# Side-chain choices in a minibinder for a putative pre-16S rRNA nuclease

The target, a putative bacterial pre-16S rRNA nuclease or one domain of it: MKRILCLDVGTKRIGVAISDPFGWTAQGLETIARQNAAKDFGKIADLCHSYEVEHVIVGIPLNQEGEVGKEANKINRFQKKLQVFFEEKKMPLLVEGWDERYSTAEAEERLIEMDVSRAKRRKVIDKMAAVIILESYLREHS

The starting 72-residue minibinder: DEIVRIMKKAFIALKKNYGFKFSHPPFTELEVVNQIIDFFEKLEKEGKLTPEEKELYKLAKEAKEQLEKRLQ

Structure prediction before any mutation:
Amino acid sequence: MKRILCLDVGTKRIGVAISDPFGWTAQGLETIARQNAAKDFGKIADLCHSYEVEHVIVGIPLNQEGEVGKEANKINRFQKKLQVFFEEKKMPLLVEGWDERYSTAEAEERLIEMDVSRAKRRKVIDKMAAVIILESYLREHS
Amino acid sequence: DEIVRIMKKAFIALKKNYGFKFSHPPFTELEVVNQIIDFFEKLEKEGKLTPEEKELYKLAKEAKEQLEKRLQ
Repeated sequence: MKRILCLDVGTKRIGVAISDPFGWTAQGLETIARQNAAKDFGKIADLCHSYEVEHVIVGIPLNQEGEVGKEANKINRFQKKLQVFFEEKKMPLLVEGWDERYSTAEAEERLIEMDVSRAKRRKVIDKMAAVIILESYLREHS
Repeated sequence: DEIVRIMKKAFIALKKNYGFKFSHPPFTELEVVNQIIDFFEKLEKEGKLTPEEKELYKLAKEAKEQLEKRLQ
């Protein structure tokens, strides 16, 4: 099974998680500081090349009722632009949206339990949210 | 794939019984297998393996040998 890359797309940062080659678990990979679409997508493409990724999951921040709101619409547009970018680069990658309800709150809860300093939490929260999203995806597709 | 089946069983057991997690993103199948085997080895040295876990460790080592042959 090829690796799965998961993105938690925020306004300023993108949290990145990756699966192991068998698709059993998720680990935080890095946090991308957003600059512009071309640079951000280029960094994502570089990660996909480095880890031989064939499947990208984008967390969709649905509301508590499971409906698409303003934030989810922004992420849907990001996902579609990323797919177009991959197609223009001749990258046969699947980009798929996945429900991320409560992932950031769960990430923060886990980090408080680990007694992580406030400064370290910001970078770790983005990666942890991406991990939680990817863990959810792997559970449903195991 | 018998290798994957055995190693997945080993992973699930170590996660359930000891909270096993990969220490860094594994880049290859062999790296995944090596981290599992290394964790078993640590537990064996500490005398913590049950008889069932010792048998699973033996099967995991055999599966690693098969993976190494496949990669040659």

The target site comprises loop residues Arg3, Asp20, Pro21, Phe22 and Trp24, strand residues Ile18, Thr25 and Gln27 to Leu29, and helical Ser50 and Tyr51. The binder meets it with its first two helices and their connecting loop.

All structures and binding outcomes here are computed, not measured. Each design modifies the baseline, the best sequence so far, and is compared with it.

## Design 1

What does K8L+V32R do to the starting binder?

Result: It ranks far lower, with no reliable pose. Binder Lys8 in helix 1 lay against target Trp24, and Val32 in helix 2 against target Pro21 and Phe22. A long, charged arginine may fit poorly among these rings.

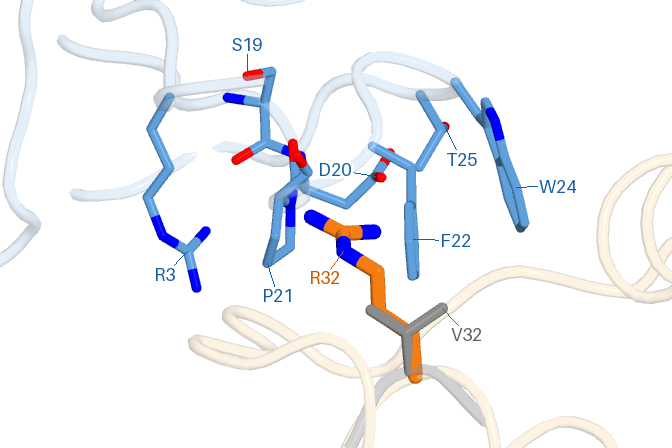
V32R overlaid on the earlier pose near target Pro21, Phe22 and Trp24, with old side chains gray, new ones orange and target residues blue. Throughout, dashed lines are the polar contacts of just the one model drawn; the description keeps to bonds found in a majority of the models.

## Design 2

How does K8G+E29K fare?

Result: It is predicted to bind worse, and its placement is uncertain. Glycine removes the side chain that met target Trp24 and may loosen helix 1. E29K reverses a charge beside target Phe22. Either could be responsible.

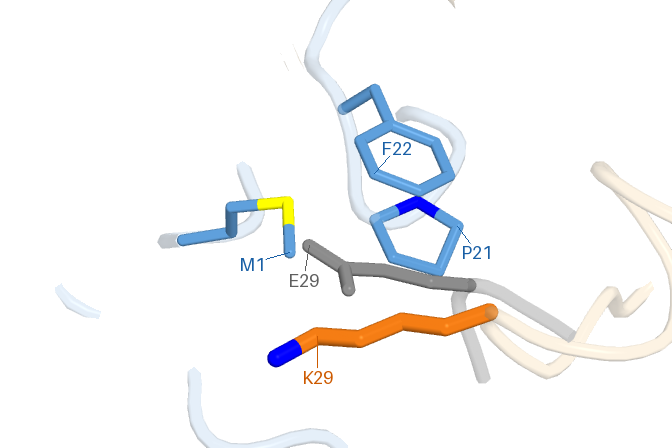
E29K near target Pro21 and Phe22.

## Design 3

What follows from P25H+T28I in the binder's loop?

Result: The pair is predicted to impair binding, leaving no dependable pose. Binder Pro25 rested on target Gln27, while Thr28 only grazed Arg3 and Pro21. Losing proline's ring may relax the loop's shape.

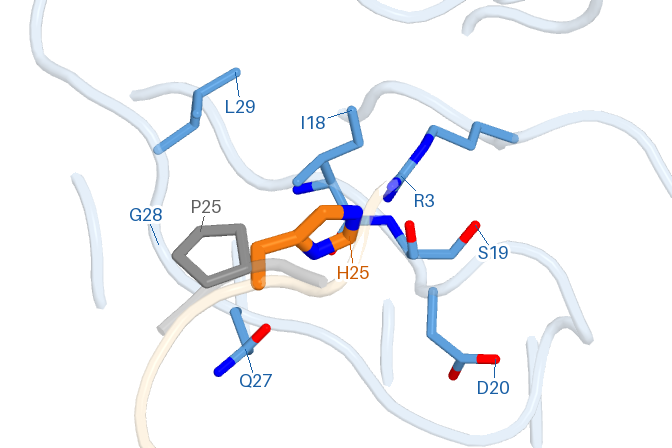
P25H overlaid on the earlier pose near target Ile18 and Gln27.

## Design 4

How does K21Q+H24P+T28S+E29P compare?

Result: It is expected to be a stronger binder and becomes the baseline. Binder Glu29 touched target Phe22, whereas Pro29 covers both Pro21 and Phe22, and binder Pro26 also gains Pro21. Loop positions 21, 24 and 28 make little or no contact. Proline suits a helix start and a nonpolar patch, though no replacement is isolated.

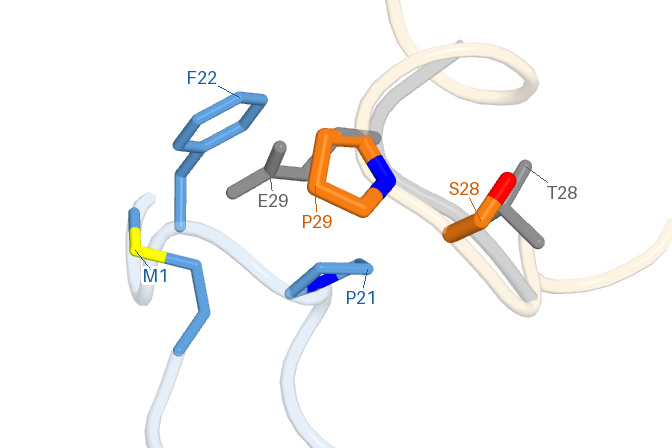
E29P and T28S near target Pro21 and Phe22.

## Design 5

What is the effect of V4I+P26A+F27K+V32I?

Result: It scores below the baseline. Both isoleucines reach more of the target, and binder Lys27 adds a hydrogen bond to target Ser50. However, Ala26 gives up proline's packing against target Pro21. That loss, with reduced loop rigidity, may outweigh the gains.

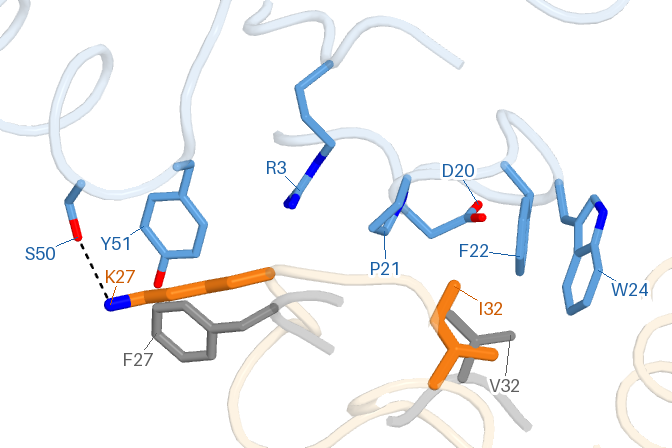
V32I and F27K near target Pro21, Trp24, Ser50 and Tyr51.

## Design 6

Where does F11V+F22Y rank?

Result: It ranks lower. In helix 1, the smaller Val11 keeps target Thr25 but loses Trp24. Binder residue 22, now tyrosine, shifts from Thr25 to Asp20 and Gln27. Although binder Lys15 gains contacts, the backbone hydrogen bond from Phe27 to target Arg3 disappears, suggesting a disturbed fit.

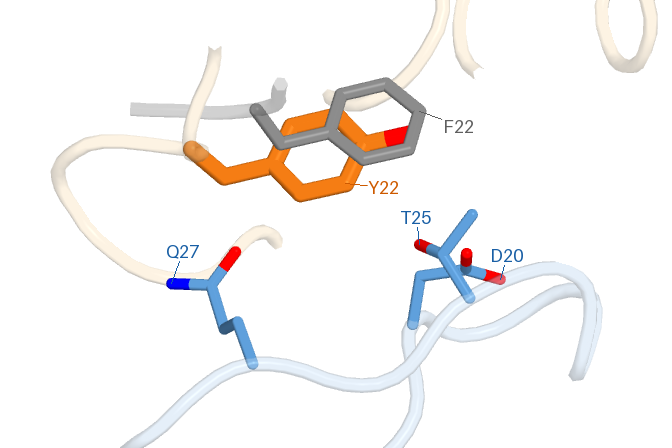
F22Y near target Asp20, Thr25 and Gln27.

## Design 7

What happens with M7I+F22P+P25D+P26Q?

Result: A much weaker binder is expected, and no pose is trustworthy. Binder Met7 and Pro25 made only light contact. Phe22 met target Thr25 and hydrogen-bonded to Gln27 through its backbone, while Pro26 engaged Arg3 and Pro21. Adding one proline and removing two plausibly reshapes the loop.

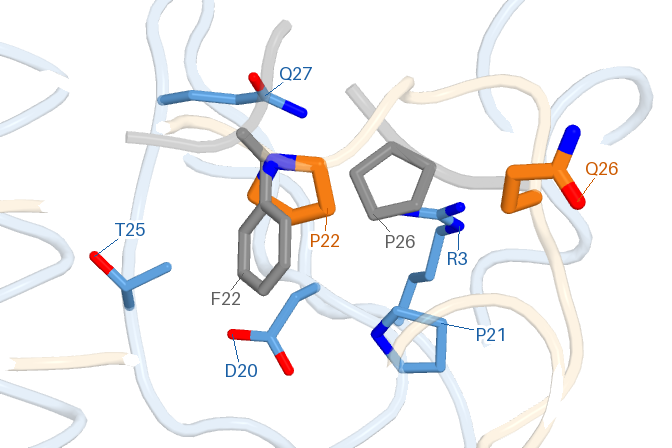
P26Q and F22P near target Arg3, Pro21, Thr25 and Gln27.

## Design 8

How does F11Y+F22Y+F27E+I36L perform?

Result: It scores far below the baseline, without a settled pose. The three binder phenylalanines together covered target Trp24, Thr25 and Tyr51, while Ile36 only brushed Trp24. Added hydroxyls and a carboxylate may be costly to bury there.

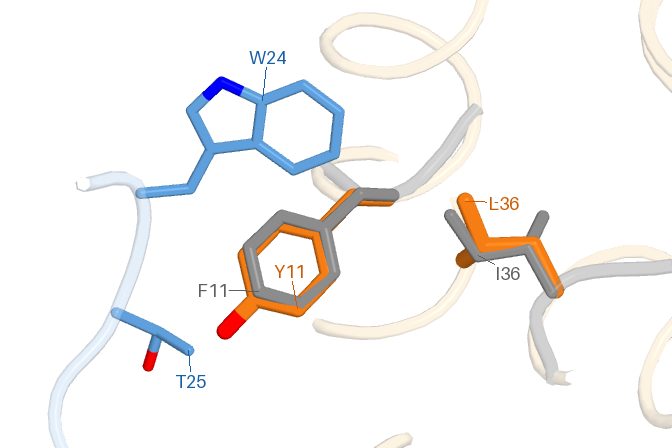
F11Y and I36L overlaid on the earlier pose near target Trp24 and Thr25.

## Design 9

What does F22A+P25E change?

Result: Predicted binding is far worse, with the binder's position unresolved. Alanine removes the ring that lay on target Thr25. Glutamate puts a flexible, charged residue where proline skimmed Ile18 and Gln27, probably weakening the same loop further.

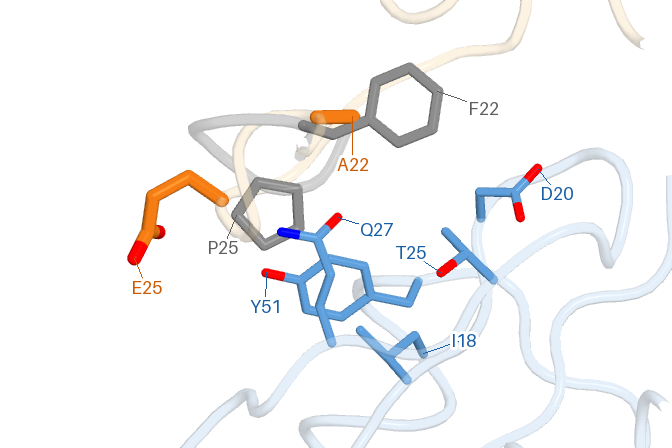
P25E and F22A overlaid on the earlier pose near target Ile18, Thr25 and Gln27.

## Design 10

What comes of F27L+L67F?

Result: This pair is predicted to improve binding and is carried forward. Binder Leu27 still packs against target Tyr51 but lacks Phe27's backbone hydrogen bond to Arg3. Position 67, in helix 3, has no consistent target contact before or after. These contacts do not explain the gain.

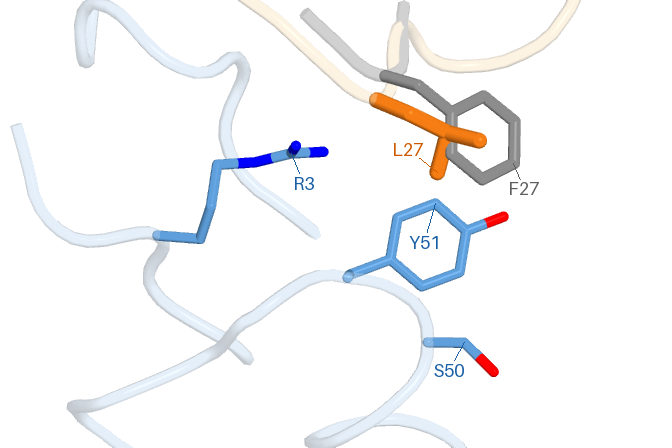
F27L near target Arg3, Ser50 and Tyr51.

## Design 11

How does M7L+P25E compare with the baseline?

Result: It ranks far lower, although binder Leu7 packs more closely on target Trp24 and other contacts appear. Pro25 lay against target Ile18 and Gln27, but Glu25 only grazes Gln27. Binder Phe22 and Pro26 lose their backbone hydrogen bonds to Gln27 and Arg3, suggesting that proline holds its neighbours in place.

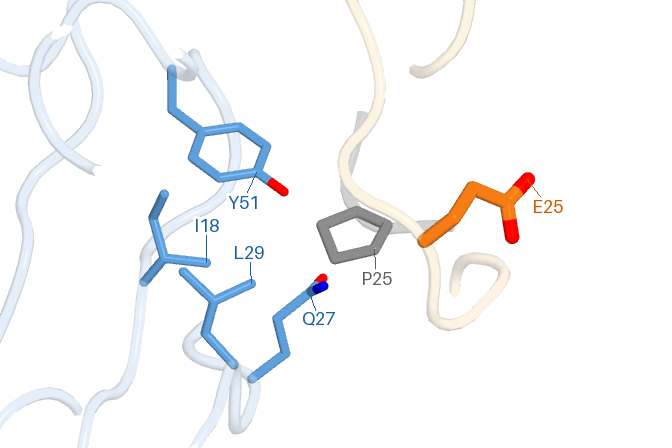
P25E near target Ile18 and Gln27.

## Design 12

What is predicted for F11M+F22M+P25D+L27Y?

Result: It is expected to be a far weaker binder. Met11 preserves its position's contacts, but binder Met22 loses target Thr25, Asp25 leaves Ile18 and Gln27, and Tyr27 no longer packs on Tyr51. The loop appears to have slipped, perhaps for want of its proline.

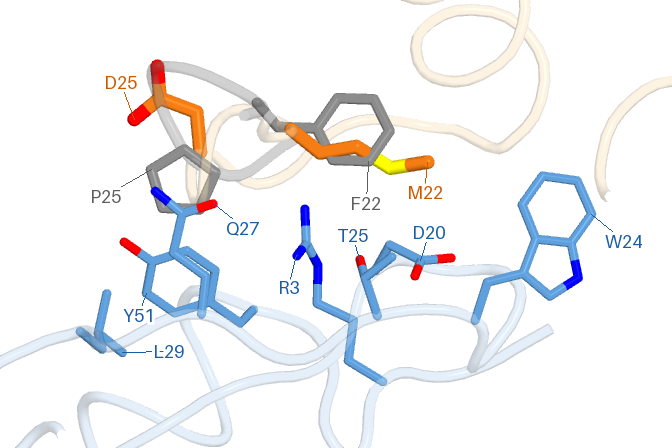
F22M and P25D near target Asp20, Thr25 and Gln27.

## Design 13

Where does K15H+P25E stand?

Result: It scores far below the baseline and cannot be placed reliably. Binder Lys15 made only slight contact with target Thr25, whereas Pro25 sat against Ile18 and Gln27. Given designs 9 and 11, P25E is the likelier cause.

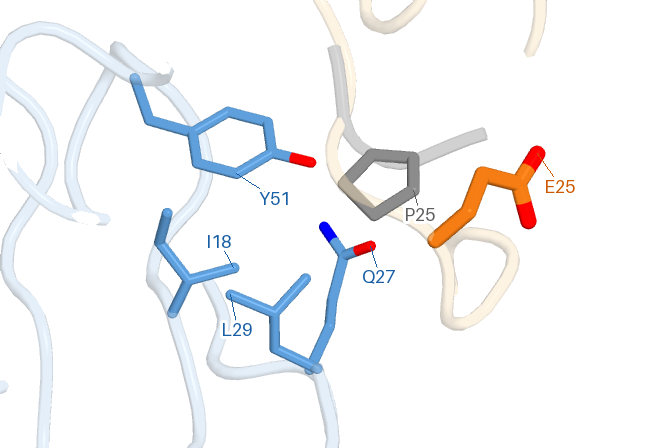
P25E beside target Ile18, Gln27 and Leu29.

## Design 14

How does P26A+L27F affect the baseline?

Result: It is predicted to bind worse. Binder Ala26 loses both the hydrogen bond to target Arg3 and the packing on Pro21, while Phe27 leaves Tyr51. Phenylalanine reached Tyr51 in earlier designs containing Pro26, so losing proline may be what displaces it.

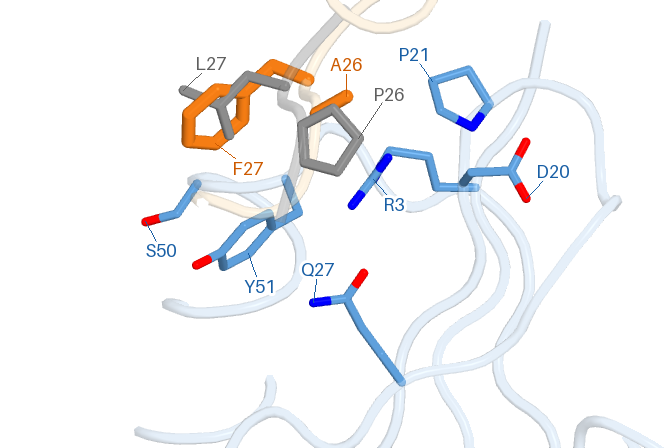
L27F and P26A near target Arg3, Pro21 and Tyr51.

## Design 15

What does L27Y+V32A do?

Result: It ranks higher and becomes the baseline. Binder Tyr27 extends leucine's contact with target Tyr51 to Ser50. Ala32 drops Trp24 but keeps Pro21 and Phe22, while binder Pro25 gains target Leu29 and Val33 gains Phe22. The smaller side chain may let helix 2 settle closer. Unlike in design 12, tyrosine here follows an intact proline pair, which may position it.

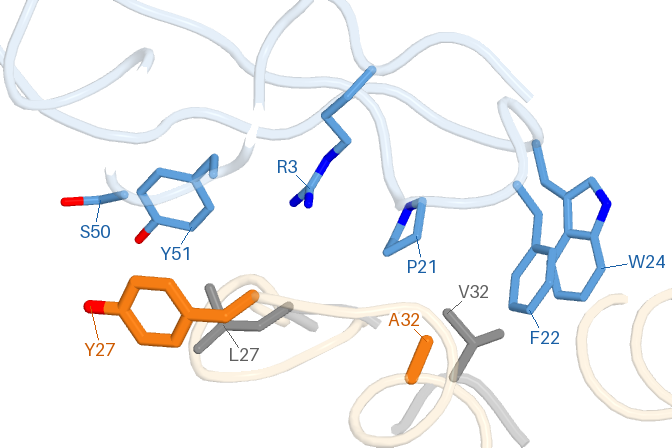
L27Y and V32A near target Pro21, Phe22, Ser50 and Tyr51.

## Design 16

How does F11R+P29A fare?

Result: The pair is predicted to impair binding greatly, and the pose changes. Binder Arg11 keeps target Trp24 but loses Thr25, while Ala29 keeps Phe22 and trades Pro21 for Asp20. Losing both rings may remove the shapes that set the binder's orientation.

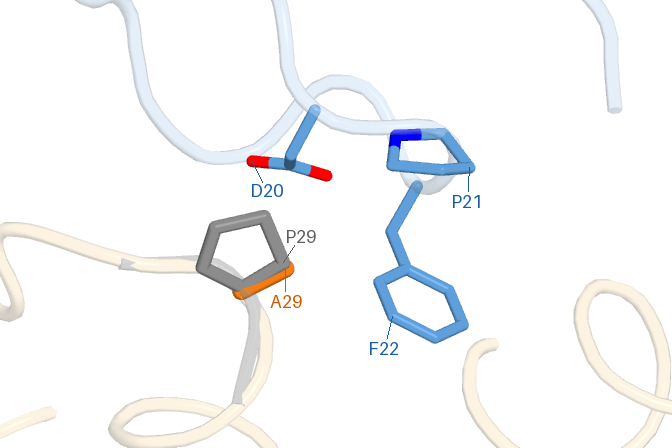
P29A near target Asp20, Pro21 and Phe22, with the old binder overlaid on the new pose.

## What the target wants from a binder

Design 15 is the best overall, ranking far above the start with a confidently modelled interface. It carries K21Q+H24P+T28S+F27Y+E29P+V32A+L67F.

Final sequence: DEIVRIMKKAFIALKKNYGFQFSPPPYSPLEAVNQIIDFFEKLEKEGKLTPEEKELYKLAKEAKEQFEKRLQ

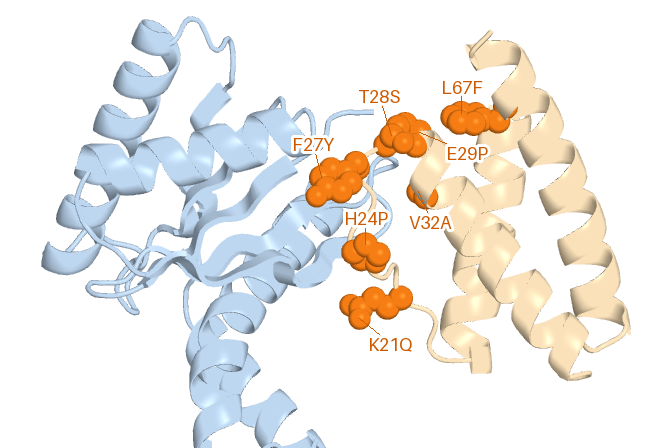
The final complex, with the target pale blue, the binder pale orange and side chains that differ from the start as orange spheres.

The predictions favor nonpolar packing around target Pro21, Phe22 and Trp24. Binder Met7, Lys8 and Phe11 meet Trp24, while Val4, Pro29, Ala32 and Val33 meet Phe22. Position 11 appears to prefer phenylalanine, position 29 proline and position 32 a small side chain.

They also favor a rigid loop. Binder Phe22 covers target Asp20 and Thr25, Pro25 meets Gln27 and Leu29, and Pro26 meets Pro21, with backbone hydrogen bonds from residues 22 and 26 to Gln27 and Arg3. Position 27 suits a bulky, uncharged side chain against target Tyr51, such as leucine or tyrosine.

Although replacements were always tested in combination, the predictions argue against replacing binder Phe11, Phe22, Pro25 or Pro26, and against charge at positions 11, 27 and 32. Above all, they disfavor an acidic residue at position 25.